# Reading a minibinder interface on MntR, one mutation at a time

A phenylalanine sits on a short loop of MntR, a bacterial transcriptional regulator, with an arginine two positions along and a pair of methionines on the neighbouring strands. That patch is our site, and we approach it with a helical minibinder of 85 residues. Every structure and outcome here is computed, so each verdict comes from a prediction and none from an experiment.

Here is the target: MYESGEDYLEAILRLQLENGFVRSVDVAHKLAVSRPSVSRAMGLLEKDGYIEFSMGNMIKLTEQGQKVAEDIYGRHKLLTAFLQKITGVPEDQAEENACRVEHDIDPDIVAGISKWMEENGGSADGSAEK

And here is the starting binder: MSRRERYAVLKRYVRLVLEDAAAGEGSVEELVDEILDAALYFMGSYDDLAEIMEEAYRDFQARNGPEASEEVLRVLREVARRASQ

The binder's first helix faces the target's Asn19 and the loop carrying Gly20, Phe21 and Arg23. Its second helix lies along the target's Met55, Met58 and Lys60. Each design makes one mutation to the best binder so far, which we call the parent.

## Ala38 to Asp

We begin on the binder's second helix. Of the two, the parent and the Ala38 to Asp variant, the better predicted binder is the parent. Alanine only grazes the target's Met55, and with aspartate the complex cannot be placed reliably. A carboxylate beside a methionine probably gives up water without finding a polar partner.

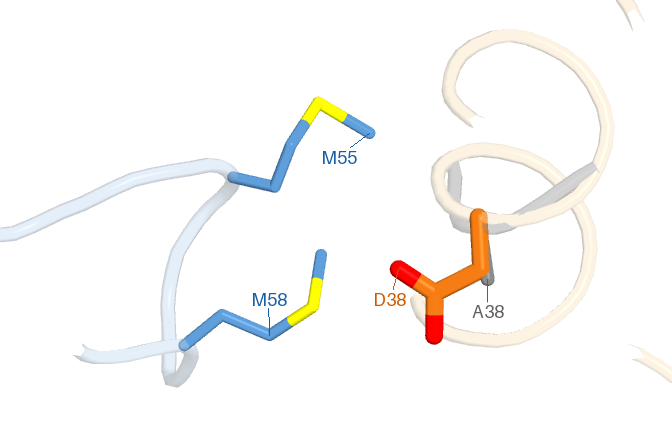
Ala38 to Asp, laid onto the parent's pose near Met55 and Met58, with the old side chain in gray, the new one in orange and target residues in blue. Only one of the repeated predictions is pictured each time, with dashes for its possible hydrogen bonds; the description keeps to bonds found in a majority of the models.

## Tyr41 to Asp

A note on Tyr41 to Asp, one turn along: predicted binding goes down sharply. This binder tyrosine does two jobs, resting against the target's Met55 and Met58 and hydrogen bonding to its Lys60. You might expect aspartate to suit the lysine, but no trustworthy pose emerges. It is probably too short and too polar to cover the methionines.

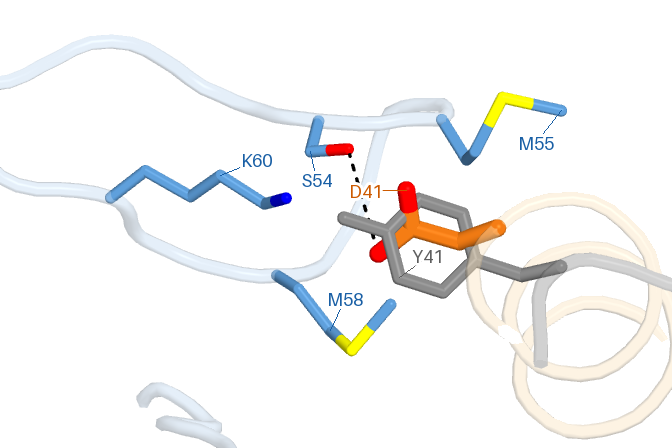
Tyr41 to Asp, with the target's Ser54, Met55, Met58 and Lys60.

## Tyr41 to Phe

With the parent as the baseline, Tyr41 to Phe lowers predicted affinity. The ring still lies against both target methionines, but the hydrogen bond to Lys60 is gone. Since only the hydroxyl has been removed, we can infer that this bond contributes.

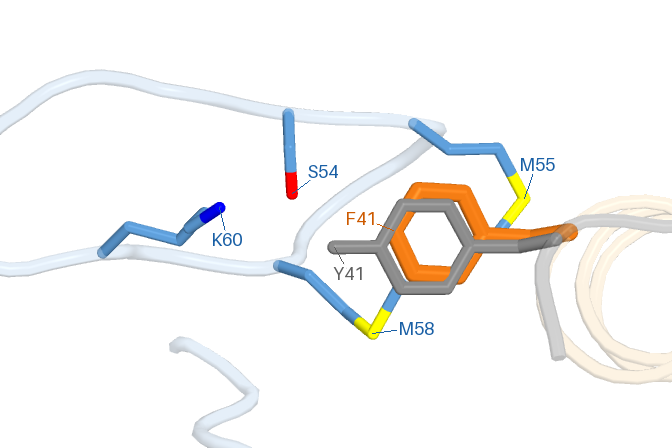
Tyr41 to Phe, beside Met55, Met58 and Lys60 of the target.

## Tyr13 to Leu

Now, when it comes to Tyr13 to Leu, on the binder's first helix, modelled binding gets worse. The tyrosine touches the target's Phe21, Arg23 and Met58, linking the loop to the strands. Leucine leaves the docking uncertain. It is hydrophobic, but may lack the reach and flat face to meet all three.

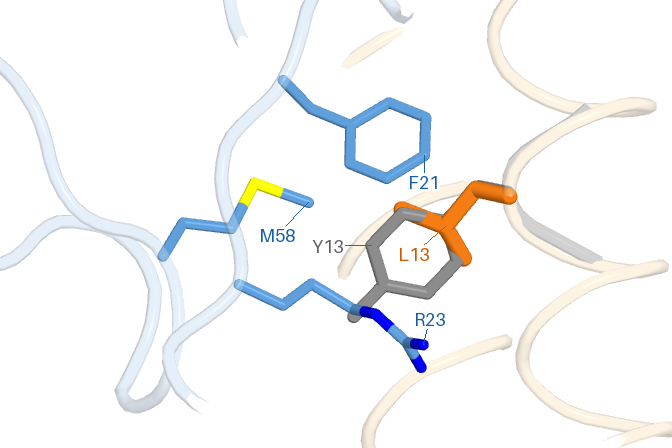
Tyr13 to Leu, with the target's Phe21, Arg23 and Met58.

## Glu34 to Asp

Consider Glu34 to Asp, on the second helix. Relative to the parent, predicted affinity is neither noticeably raised nor lowered. Glutamate forms a salt bridge with the target's Arg23, while the shorter aspartate only brushes Arg23 and Asn57. That bridge seems dispensable, and we keep the parent.

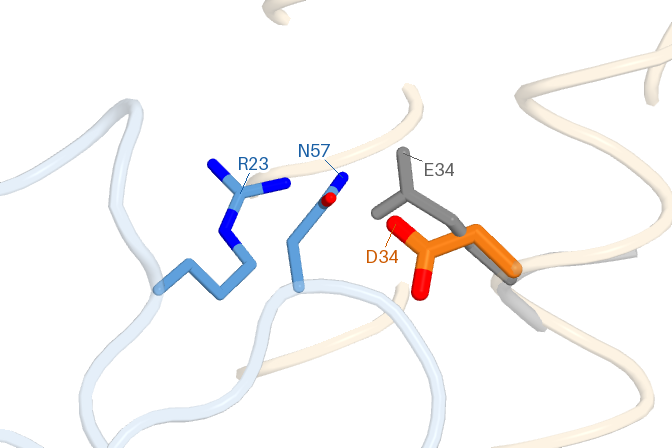
Glu34 to Asp, near Arg23 and Asn57 of the target.

## Arg12 to Ala

Arg12 to Ala leaves the binder's predicted hold much looser than the parent's. From the first helix, this arginine lies along the target's Asn19 and hydrogen bonds to its backbone. A methyl group can hardly do either, which may be why the variant has no well-defined pose.

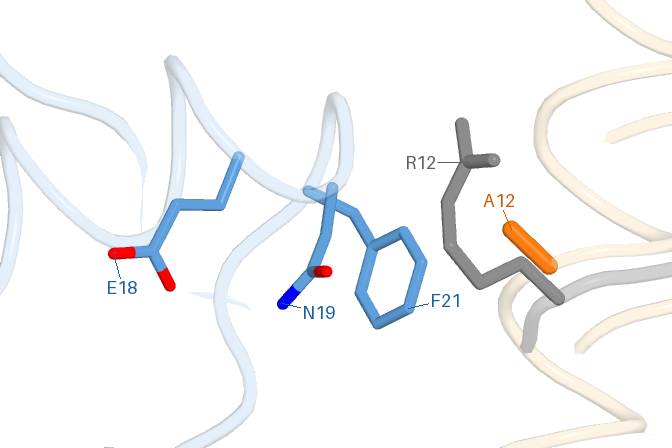
Arg12 to Ala, with the target's Glu18, Asn19 and Phe21.

## Glu25 to Ala

Between the parent and the Glu25 to Ala variant, the prediction favors the parent. Glu25 sits in the loop joining the binder's first two helices and hydrogen bonds to the target's His29. Alanine has no side-chain acceptor, and the placement becomes doubtful. That bond plausibly secures one edge of the interface.

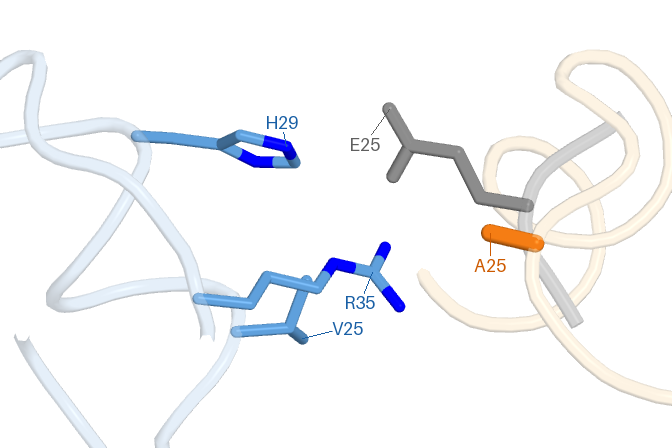
Glu25 to Ala, with Val25, His29 and Arg35 of the target.

## Arg12 to Met

Back on the first helix, with Arg12 to Met, computed binding goes down, though less steeply than with alanine. Again we get no dependable pose. Methionine offers length that might cover the target's Asn19, but no side-chain donor for its backbone. Together, the two variants suggest that arginine's reach and its polar tip both matter.

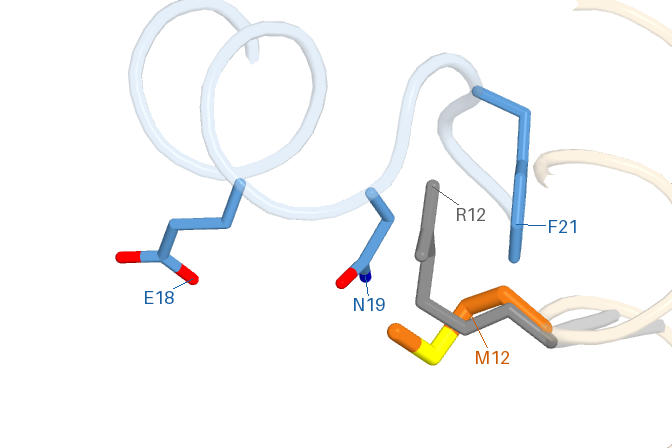
Arg12 to Met, beside the target's Glu18, Asn19 and Phe21.

## Tyr41 to Ser

Against the parent, Tyr41 to Ser greatly lowers expected affinity, and the binder's position becomes unclear. Serine keeps a hydroxyl, but holds it close to the backbone. It presumably neither reaches the target's Lys60 nor covers Met55 and Met58.

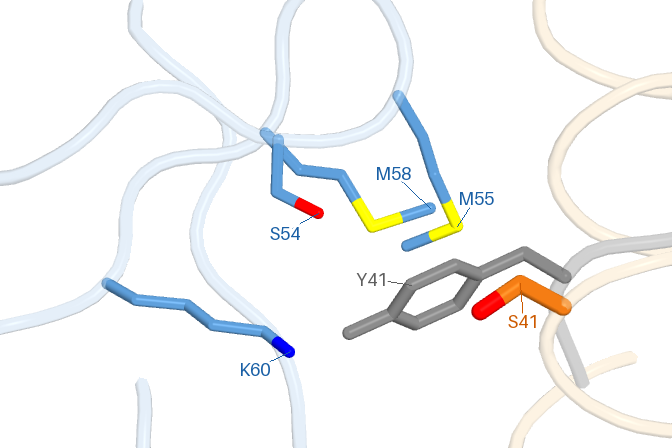
Tyr41 to Ser, with Met55, Met58 and Lys60 of the target.

## Asp20 to Leu

When we turn to Asp20 to Leu, late in the first helix, predicted binding gets worse. The aspartate makes a salt bridge with the target's Arg23, whereas the leucine variant finds no convincing pose. A bulky nonpolar group probably makes a poor neighbour for the arginine's charged tip.

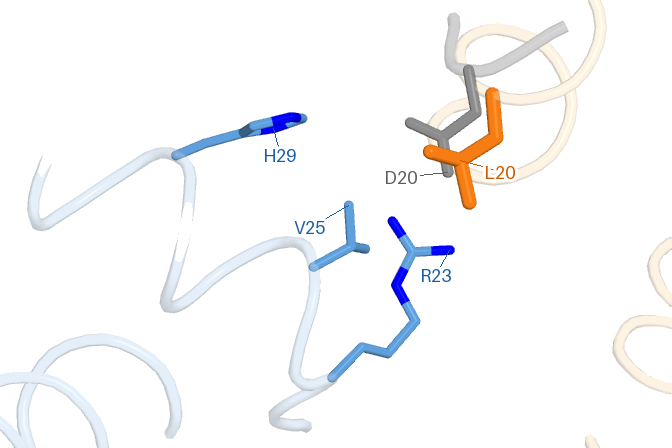
Asp20 to Leu, with the target's Arg23, Val25 and His29.

## Tyr41 to Arg

Take Tyr41 to Arg. Relative to the parent, modelled affinity is greatly lowered, and the docking is unresolved. Arginine has length, but it brings positive charge toward the target's Lys60 and gives the methionines no aromatic ring. All three substitutions without a ring fare far worse than tyrosine, while phenylalanine costs less, so the ring appears to matter most.

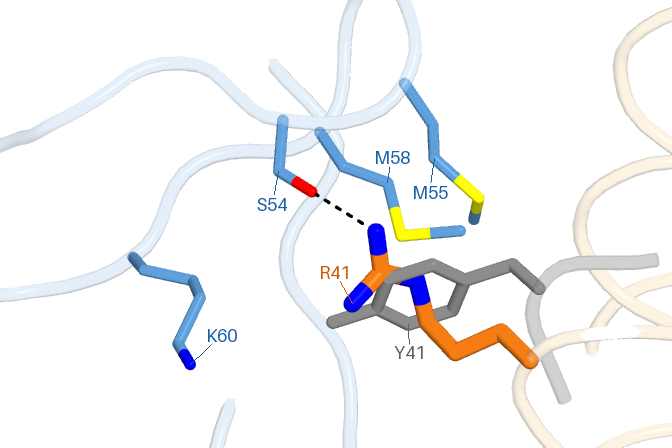
Tyr41 to Arg, facing Met55, Met58 and Lys60 of the target.

## Leu16 to Glu

Leu16 to Glu leaves the predicted grip looser than the parent's. This leucine, on the binder's first helix, presses against the target's Phe21. With glutamate, no pose can be trusted. The likely cost is putting a charge against an aromatic face that prefers a nonpolar partner.

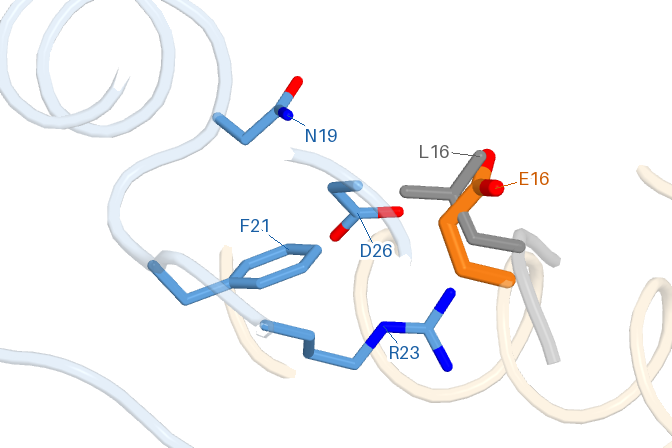
Leu16 to Glu, with the target's Asn19, Phe21, Arg23 and Asp26.

## Ala38 to Met

Of the parent and the Ala38 to Met variant, the better predicted binder is the parent, by a wide margin. Alanine's slight contact with the target's Met55 might look like room to grow, yet methionine yields no settled pose. Since a charged and a nonpolar replacement both lose ground, the constraint may be space, though alanine's sparse contacts cannot confirm that.

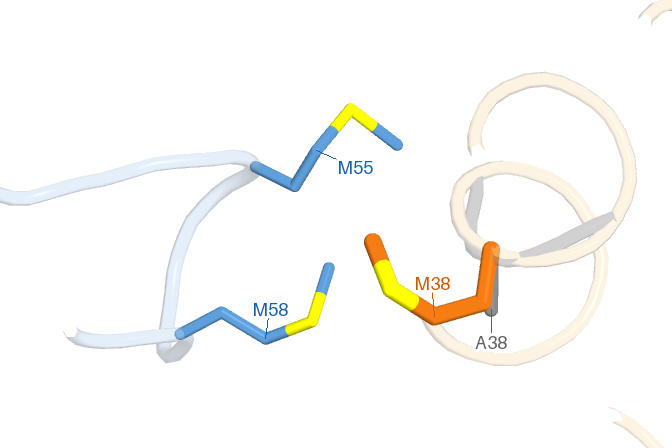
Ala38 to Met, laid onto the parent's pose beside the target's Met55 and Met58.

## Asp20 to Ser

For Asp20 to Ser, predicted binding goes up. The salt bridge to the target's Arg23 becomes a hydrogen bond, and the backbone of the binder's Leu16 gains its own hydrogen bond to that arginine. A small polar side chain may let Arg23 settle closer to the helix. That fits the leucine result too, since leucine offers neither room nor a polar partner. The Ser20 design becomes the parent.

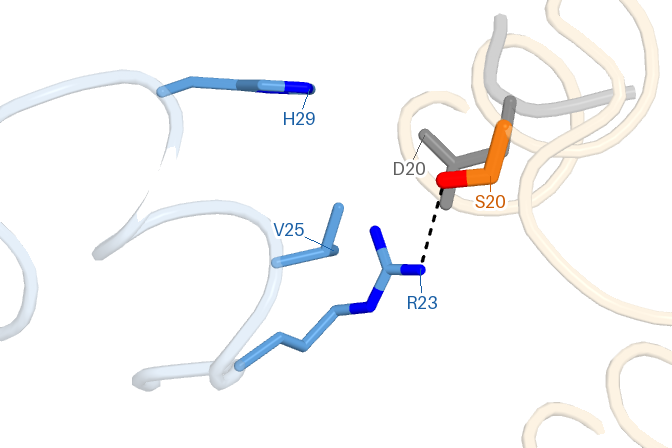
Asp20 to Ser, with Arg23, Val25 and His29 of the target.

## Tyr13 to Phe

With the Ser20 parent as the baseline, Tyr13 to Phe raises predicted affinity. Phenylalanine meets the same target residues, Phe21, Arg23 and Met58, so the contacts alone do not explain the gain. Perhaps the hydroxyl, which makes no hydrogen bond to the target, is costly to bury. Leucine's result suggests that the ring itself is needed. We carry Phe13 forward with Ser20.

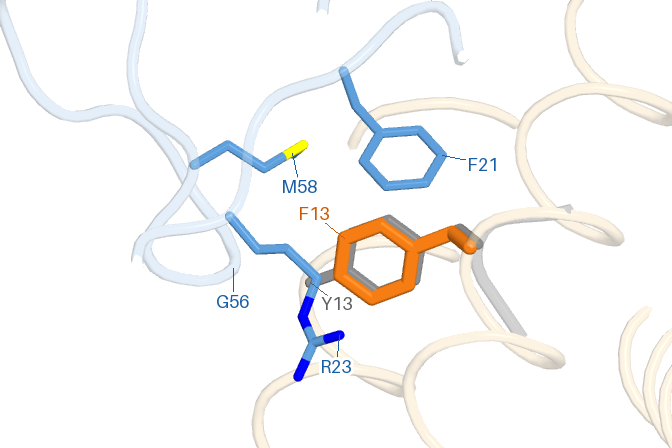
Tyr13 to Phe, with the target's Phe21, Arg23, Gly56 and Met58.

## Leu16 to Met

Now, with Leu16 to Met on that parent, modelled binding gets better. Methionine keeps the contact with the target's Phe21 and the backbone hydrogen bond to Arg23, and it also reaches Asn19. Its flexible chain probably spreads further over this surface while staying uncharged, unlike glutamate. The binder's Glu34 loses its salt bridge to Arg23, another sign that this pairing is optional. We keep Met16.

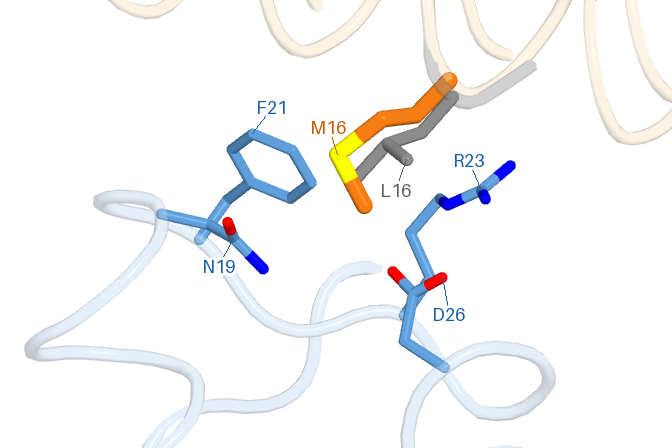
Leu16 to Met, with Asn19, Phe21, Arg23 and Asp26 of the target.

## What MntR wants from a binder

The best design combines Asp20 to Ser, Tyr13 to Phe and Leu16 to Met. It is predicted to bind far better than the starting binder, and its interface is modelled with confidence.

Here is its sequence: MSRRERYAVLKRFVRMVLESAAAGEGSVEELVDEILDAALYFMGSYDDLAEIMEEAYRDFQARNGPEASEEVLRVLREVARRASQ

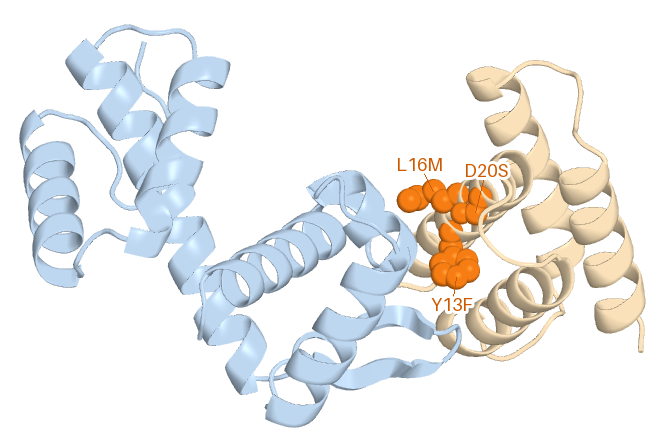
The whole final complex, with the target in pale blue, the binder in pale orange and the side chains that differ from the start as orange spheres.

The predictions favor two aromatic anchors on the binder. Position 13 prefers phenylalanine, spanning the target's Phe21, Arg23 and Met58. Position 41 prefers tyrosine, with its ring on Met55 and Met58 and its hydroxyl toward Lys60. Binder position 16 does best with flexible, nonpolar methionine against the target's Phe21 and Asn19.

Around that core, they favor well-placed hydrogen bonds: the binder's Arg12 to the backbone of Asn19, its small Ser20 to Arg23, and its Glu25 to His29. Neither starting salt bridge to the target's Arg23 appears essential.

On the binder, the predictions argue against losing either aromatic ring, stripping the polar groups from positions 12 and 25, putting an acid at 16 or nonpolar bulk at 20, and enlarging Ala38.